The starting design is a nanobody that lays its CDR3 loop along a strand of the target, an alpha/beta fold hydrolase from Actinophytocola sp.

Target sequence: MNSFPPLLLLHDGGDNGVWEPILDKLPGFVQVAVVDMPAVHRAGVPRLADLLADRARELGLEAPHVVGHALGGAVALELARRMPVSGVTAFCPIGFWTRSHAWYMAVRFRLSCDPARLLATSDIQAARDAAGRVAGMWRYAFRHPESITAPVLLAWAMRDRLVPPTDANRARRRLPQARQVMIPSGGHLVTHDDPTTVAAVLFDWHQKISGN

Starting nanobody sequence: EVQLVESGGGLVQPGGSLRLSCAASGFTFDDERMAWFRQAPGKEREGVSGIVIDRGRTYYADSVKGRFTISSDNAKNTVYLQMNSLRPEDTAVYYCARLNPNVIYSLHPNFAKYWGKGTLVTVSS

Predicted structure:
Amino acid sequence: MNSFPPLLLLHDGGDNGVWEPILDKLPGFVQVAVVDMPAVHRAGVPRLADLLADRARELGLEAPHVVGHALGGAVALELARRMPVSGVTAFCPIGFWTRSHAWYMAVRFRLSCDPARLLATSDIQAARDAAGRVAGMWRYAFRHPESITAPVLLAWAMRDRLVPPTDANRARRRLPQARQVMIPSGGHLVTHDDPTTVAAVLFDWHQKISGN
Amino acid sequence: EVQLVESGGGLVQPGGSLRLSCAASGFTFDDERMAWFRQAPGKEREGVSGIVIDRGRTYYADSVKGRFTISSDNAKNTVYLQMNSLRPEDTAVYYCARLNPNVIYSLHPNFAKYWGKGTLVTVSS
Repeated sequence: MNSFPPLLLLHDGGDNGVWEPILDKLPGFVQVAVVDMPAVHRAGVPRLADLLADRARELGLEAPHVVGHALGGAVALELARRMPVSGVTAFCPIGFWTRSHAWYMAVRFRLSCDPARLLATSDIQAARDAAGRVAGMWRYAFRHPESITAPVLLAWAMRDRLVPPTDANRARRRLPQARQVMIPSGGHLVTHDDPTTVAAVLFDWHQKISGN
Repeated sequence: EVQLVESGGGLVQPGGSLRLSCAASGFTFDDERMAWFRQAPGKEREGVSGIVIDRGRTYYADSVKGRFTISSDNAKNTVYLQMNSLRPEDTAVYYCARLNPNVIYSLHPNFAKYWGKGTLVTVSS
């Protein structure tokens, strides 16, 4: 059997703990690097991807399977254009939206007194923090997603109101080679909402891209 | 039972050095993932450095890179943190931790399975 590449896990700019619920659900031989999103003032997705490519090289990660959530999903896709990767998995990625919709969501969340209702979650502070991070990136859109040659999986959460699963339609047009899956039981914080399905989706893809 | 006991903390002047030790018991060093974390007053616990035992892979937080060195003595089941060029912002309780066996890099405390009790390092004049 071929060896498995390591996973490089990228969070949404909030808390690296987003991946903790799935870690024990992965087989023990799967090696993971959990990397902080650089805290660079007003850095956009391309700049974050440049910095994380440097970090991956510093860590000696040769062709990792890059896995990201929300902002980290967009960064994972951009990272695949900057260094060798064995594959990409993006959960609920930002950047496949229209700018008008992203601006609408940014304004809606900035003016809302009940962002938990918009995210269909009971954790009000996590909802506000996630919404603020997505709203701050409303200008981002992928310029050249078609240039990604590595295998890509895009996973969407059916109850995600912040990065709605209908963005999958635009992603299909922009990155037709990507495989897409829908996670029916989760909202935007999908790694916490259904960690078992997330881990299964991730490992199944990990095996496929590794020739297993 | 897994136990991690830190020692070597204390008061030191800025620019000075300390060496922390973490004696592990209840398991034998093999392909373990060991790390140092720290928690300054009023702040969240943050990762400092980590090591993958037997593979020799080490990593550091940006704030300590070039000043701190993590190492191990597998015969003594002990992990060390050599801290040089200490600054007042290095003042914290330092904790030794054993990480999930999957992890080859993490600075986040949620991926630690076992913790020591901590040793206080104070850097002040």

All structures and binding effects described here are computed, and none is measured. Residues are numbered sequentially along each chain, not by an antibody scheme.

Binder N102 and I104 form backbone-to-backbone hydrogen bonds with target V32, as binder Y105 does with target V34. Further along CDR3, H108 meets target D15, N16 and G17, while F111 rests against target W19, E20, L23 and V34. In the binder framework, D62 and K65 form salt bridges with target R55 and E58, respectively. Each trial makes one swap in the parent, the best binder so far.

Trial 1, F111Y, is favored by the calculation. The ring keeps its neighbors, adds target N16 and G17, and now hydrogen bonds to the backbone of target N16, W19 and E20, although binder N102 loses its packing against target G28. The added hydroxyl probably anchors a ring that already fits. This variant becomes the parent.

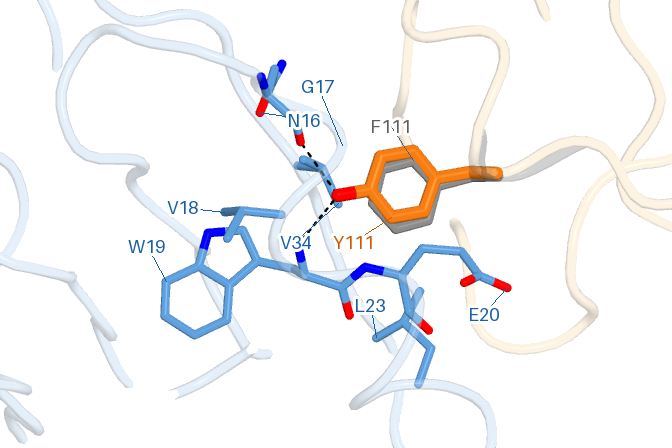
F111Y beside target N16, W19, E20 and L23, with the old side chain gray, the new one orange and target residues blue. In every panel, a dashed line is a polar contact in that particular model; the description keeps to bonds found in a majority of the models.

In trial 2, N102H is predicted to destabilize the complex. Asparagine hydrogen bonds to the backbone of target P27 and V30, whereas histidine lies by target D36, R55 and E58 in a different binding pose. The larger ring may be unable to reproduce the amide's fit against the target loop.

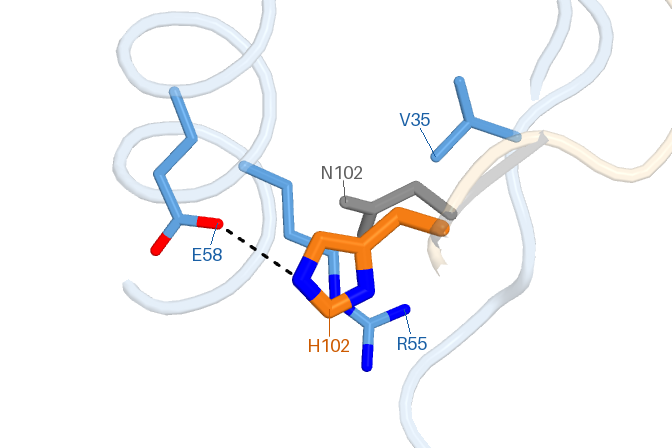
N102H near target V35, R55 and E58, with the old binder laid onto the new pose.

Trial 3 makes Y111E, which is strongly disfavored. The calculation finds no reliable placement for this binder, so there are no new contacts to compare. Removing the ring and bringing a negative charge near target E20 are both plausible costs.

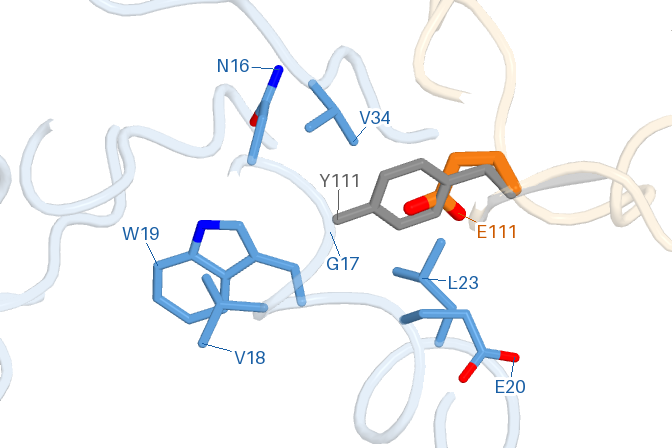
Y111E laid onto the parent's pose, beside target W19, E20 and L23.

With Y111G in trial 4, the design is expected to be a weaker binder. Glycine only grazes target L23, giving up the tyrosine's packing and hydrogen bonds. Binder N102 and S106 settle against target V32 and V34, respectively, but apparently do not make up the loss.

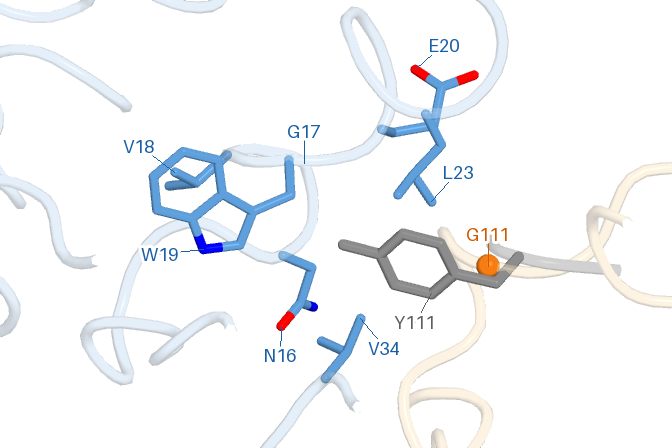
Y111G with target N16, W19, L23 and V34.

Y111V, in trial 5, is disfavored by the calculation. Of the tyrosine's partners, valine retains only target L23. Binder N102 gains packing with target V32, while binder N100 and N110 lose theirs with target L23 and G17. A short hydrophobic side chain seems unable to span this site.

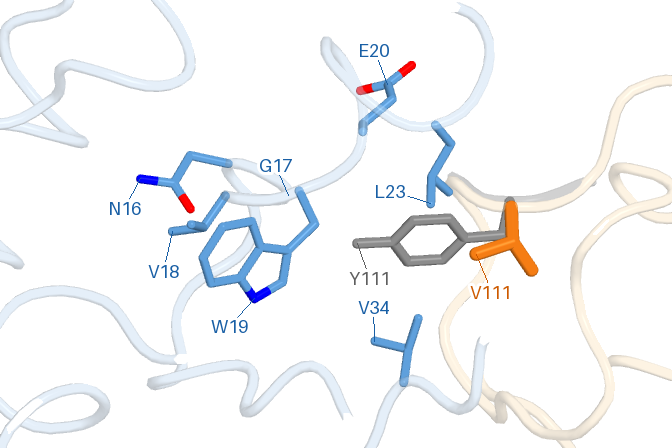
Y111V with target G17, W19, L23 and V34.

Trial 6 introduces S106Q and is predicted to destabilize the complex greatly. Serine brushes target V34, and glutamine makes similarly faint contact with V34 and N16. Binder N102 loses its hydrogen bond to the backbone of target P27, but the contacts do not readily explain so large an effect.

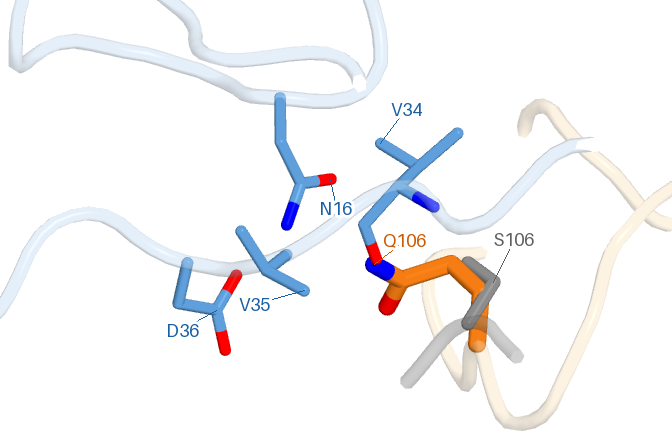
S106Q near target N16, V34, V35 and D36.

The Y111M variant of trial 7 is expected to be a much weaker binder. The nanobody adopts another pose, with methionine against target L59 and L61, away from the patch around W19. A flexible chain with neither ring nor hydroxyl may fail to hold the original arrangement.

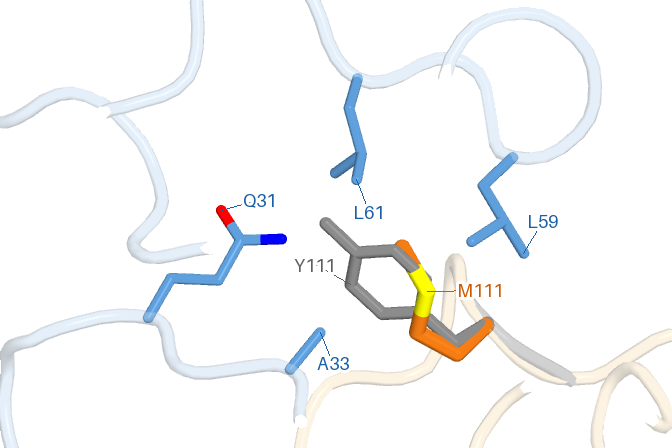
Y111M near target L59 and L61, with the old binder laid onto the new pose.

In trial 8, N102E is heavily disfavored, and no dependable model of the complex emerges. The parent's asparagine can donate hydrogen bonds to backbone carbonyls at target P27 and V30. A charged glutamate side chain cannot, which may account for the result.

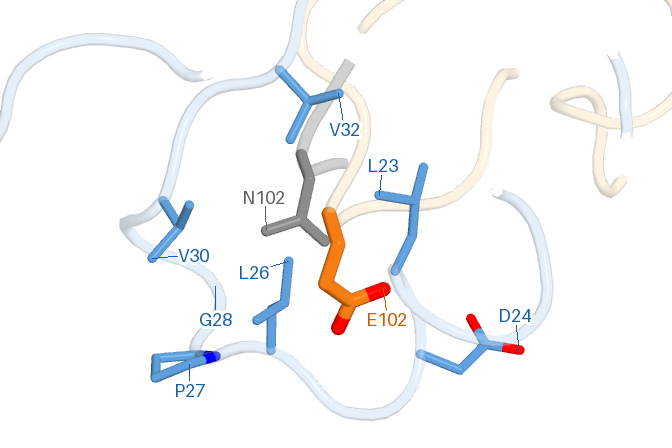
N102E laid onto the parent's pose, beside target P27, G28, V30 and V32.

Trial 9, Y111W, is predicted to destabilize the complex severely. Tryptophan covers much of the same surface, including target W19, E20, L23 and V34, but makes none of the tyrosine's hydrogen bonds. Binder N110 also loses its packing with target G17, and binder K113 its salt bridge with target D24. The bulkier ring may disturb its neighbors, and aromatic character alone appears insufficient.

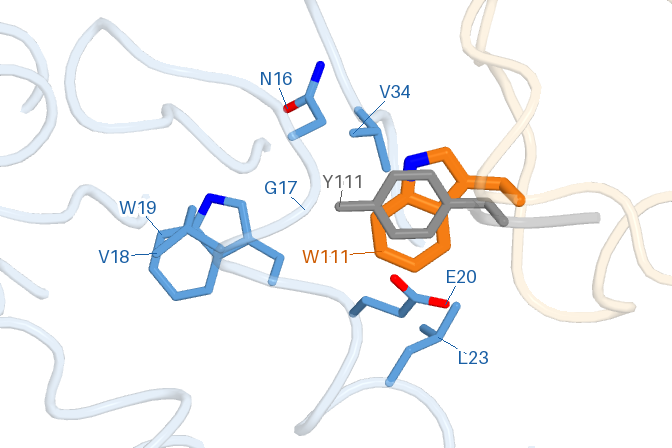
Y111W with target N16, W19, E20, L23 and V34.

For Y105T in trial 10, the prediction is a much weaker binder. Tyrosine lies across target A33, V34, V35 and L59. Threonine keeps the backbone hydrogen bond to V34 but packs only against A33 and L59. Elsewhere, binder N102 gains contact with target G28 and binder N100 loses it with target L23. The ring's broad coverage of the strand seems to matter beyond the backbone pairing.

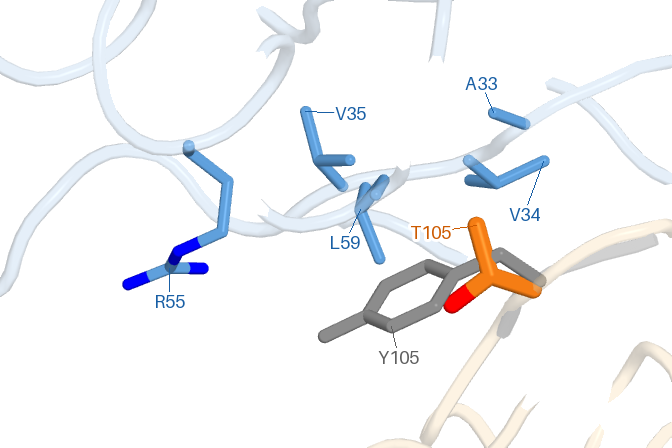
Y105T with target A33, V34, V35 and L59.

Trial 11 makes N102S, a swap strongly disfavored by the calculation. The binder docks differently, with serine by target D36 and R55, and the position's bonds to target P27, V30 and V32 are gone. Serine is polar but is perhaps too short to replace the amide.

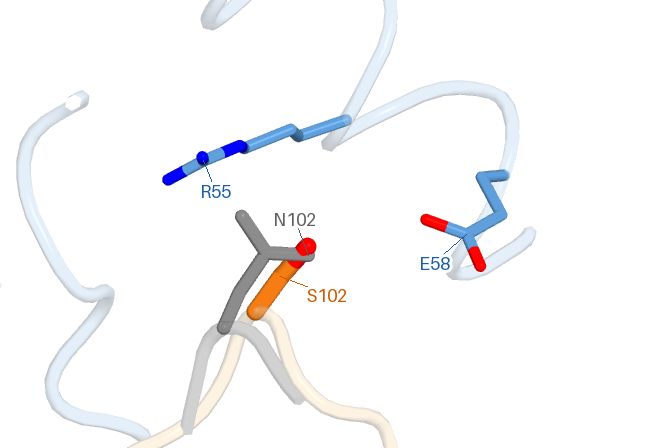
N102S near target R55 and E58, with the old binder laid onto the new pose.

V103G, in trial 12, is predicted to destabilize the complex greatly. Valine makes only light contact with target L23 and V32, yet the glycine variant cannot be placed with confidence. The contacts explain little here. One possibility is that glycine loosens the stretch of CDR3 that pairs with the target strand.

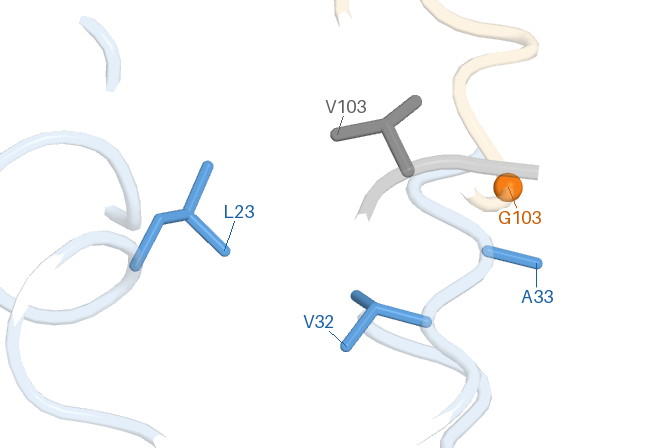
V103G with target L23, V32 and A33.

In trial 13, Y105M is expected to give a far weaker binder. Methionine preserves the backbone bond to target V34 and the contacts with A33 and L59, but not the packing against V34 and V35. Binder N100 loses its contact with target L23, and binder N102 its bond to target P27. A long hydrophobic chain appears to be a poor substitute for the flat ring.

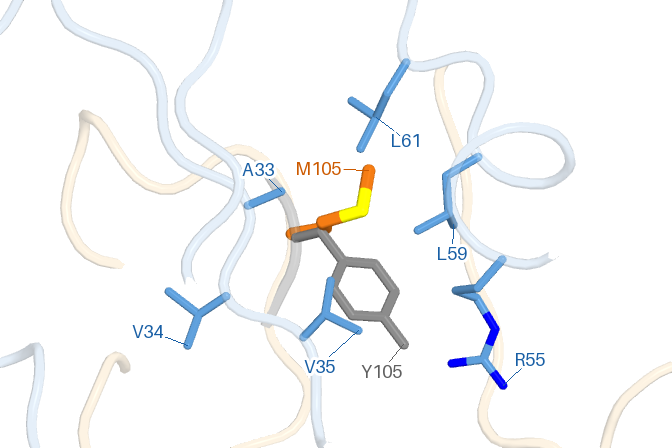
Y105M with target A33, V34, V35 and L59.

Trial 14, R55S in the binder's CDR2, is predicted to stabilize the complex. The arginine only skims target Q31, and serine has no persistent target contact, so direct interactions do not explain the gain. Removing a long, charged side chain with no good partner may help. The swap joins F111Y in the new parent.

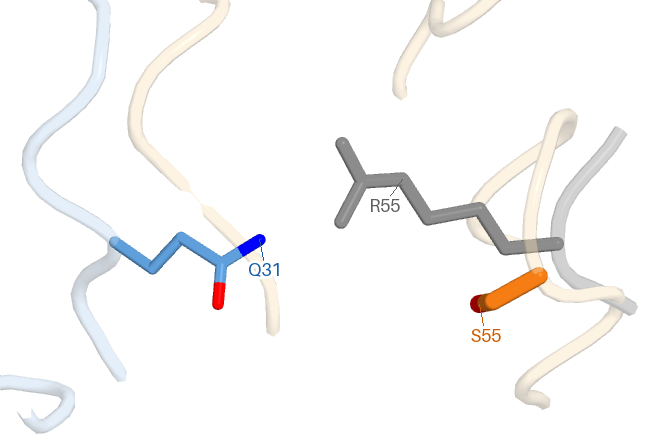
Binder swap R55S near target Q31.

Y105I, in trial 15, is strongly disfavored. In this parent the tyrosine also hydrogen bonds to target R55. Isoleucine keeps the backbone pairing and touches target A33, L59 and L61, but gives up the R55 bond and the packing against V34 and V35. Hydrogen bonds from binder N102 and H108 to target G28 and G17 also disappear, as does the salt bridge from binder K113 to target E20, suggesting that the effect spreads along CDR3.

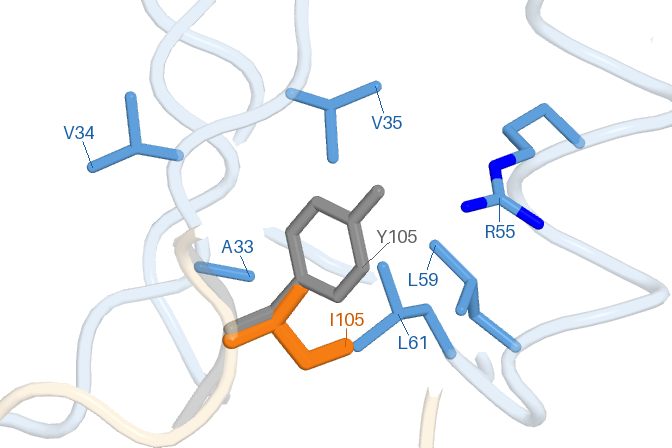
Y105I with target A33, V35, R55, L59 and L61.

Trial 16 applies Y111G to the current parent, and the result is expected to be a much weaker binder. Glycine makes no lasting contact where tyrosine reached from target N16 to V34. Binder H108 trades its interactions with target D15 and N16 for H11, binder N110 gains target E20, and binder N102 loses its bond to target G28. The ring probably helps position the surrounding loop.

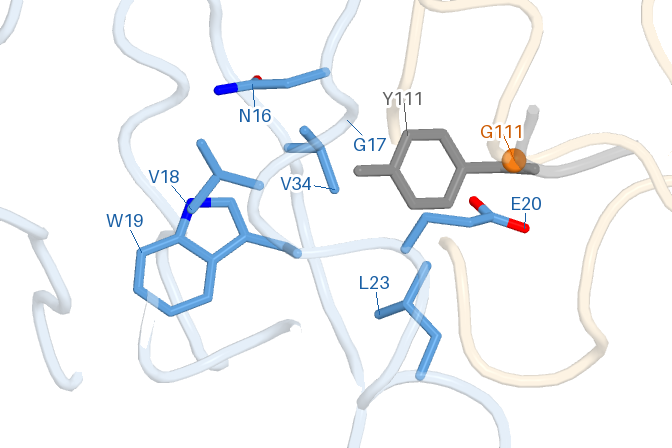
Y111G with target N16, G17, W19, E20 and L23.

In trial 17, Y105T is again predicted to destabilize the complex greatly. Threonine retains just the backbone bond to target V34 and packing against L59. Binder R33, I104 and N110 gain contacts with target Q31, V32 and E20, respectively, but hydrogen bonds are lost from binder N100 to target D24 and from binder N102 to target P27 and G28. These rearrangements do not seem to offset the missing ring.

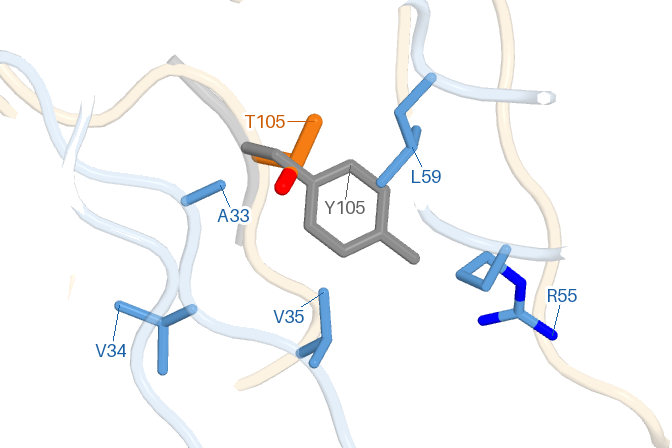
Y105T with target A33, V34, V35, R55 and L59.

Trial 18, P101I, leaves the predicted stability about unchanged. Both residues make only glancing contact with target G28, which may explain the tolerance. Binder N102 and N110 gain packing with target V32 and E20, while binder H108 loses a hydrogen bond to target G17. The parent keeps its proline.

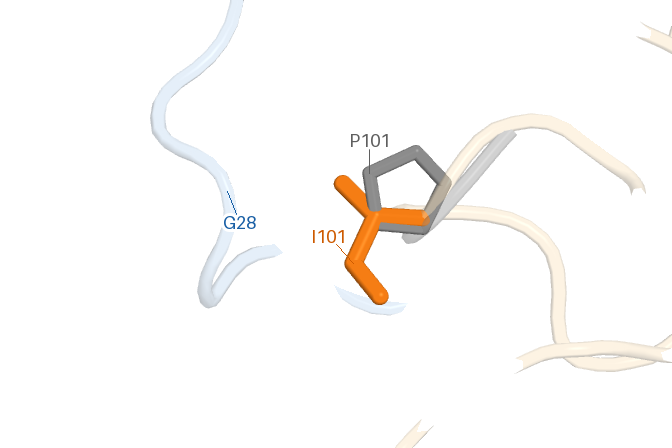
P101I beside target G28.

The best design overall carries F111Y and R55S. It is expected to be a much stronger binder than the starting design, and its interface is modelled with confidence.

Final nanobody sequence: EVQLVESGGGLVQPGGSLRLSCAASGFTFDDERMAWFRQAPGKEREGVSGIVIDSGRTYYADSVKGRFTISSDNAKNTVYLQMNSLRPEDTAVYYCARLNPNVIYSLHPNYAKYWGKGTLVTVSS

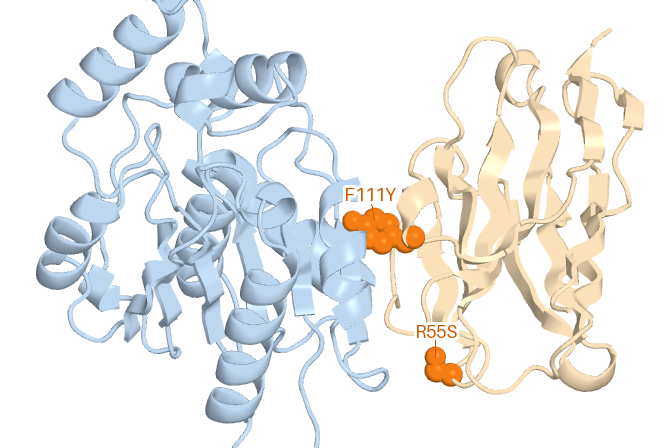
The final complex, with the target pale blue, the binder pale orange and the side chains changed by F111Y and R55S as orange spheres.

Against this target, the predictions favor a CDR3 that pairs its backbone with target V32 and V34 and secures that pairing with well-matched side chains. Binder position 102 does best with asparagine, whose amide bonds to the target loop from P27 to V30. Position 105 favors tyrosine, which covers target A33 to V35 and L59 and can reach target R55. Position 111 also favors tyrosine, combining ring packing around target W19 and L23 with hydrogen bonds to the target backbone. Binder I104, H108 and the salt bridges of D62, K65 and K113 support the modelled interface, though no trial tests them.

At the edge of the interface, the calculation prefers serine to arginine at binder position 55 and tolerates isoleucine at 101. Light contact does not guarantee freedom, however, since glycine at 103 and glutamine at 106 are both strongly disfavored. The predictions also argue against histidine, serine or glutamate at 102, against trading the ring at 105 for threonine, methionine or isoleucine, and against every tested alternative to tyrosine at 111, whether smaller, acidic, flexible or bulkier.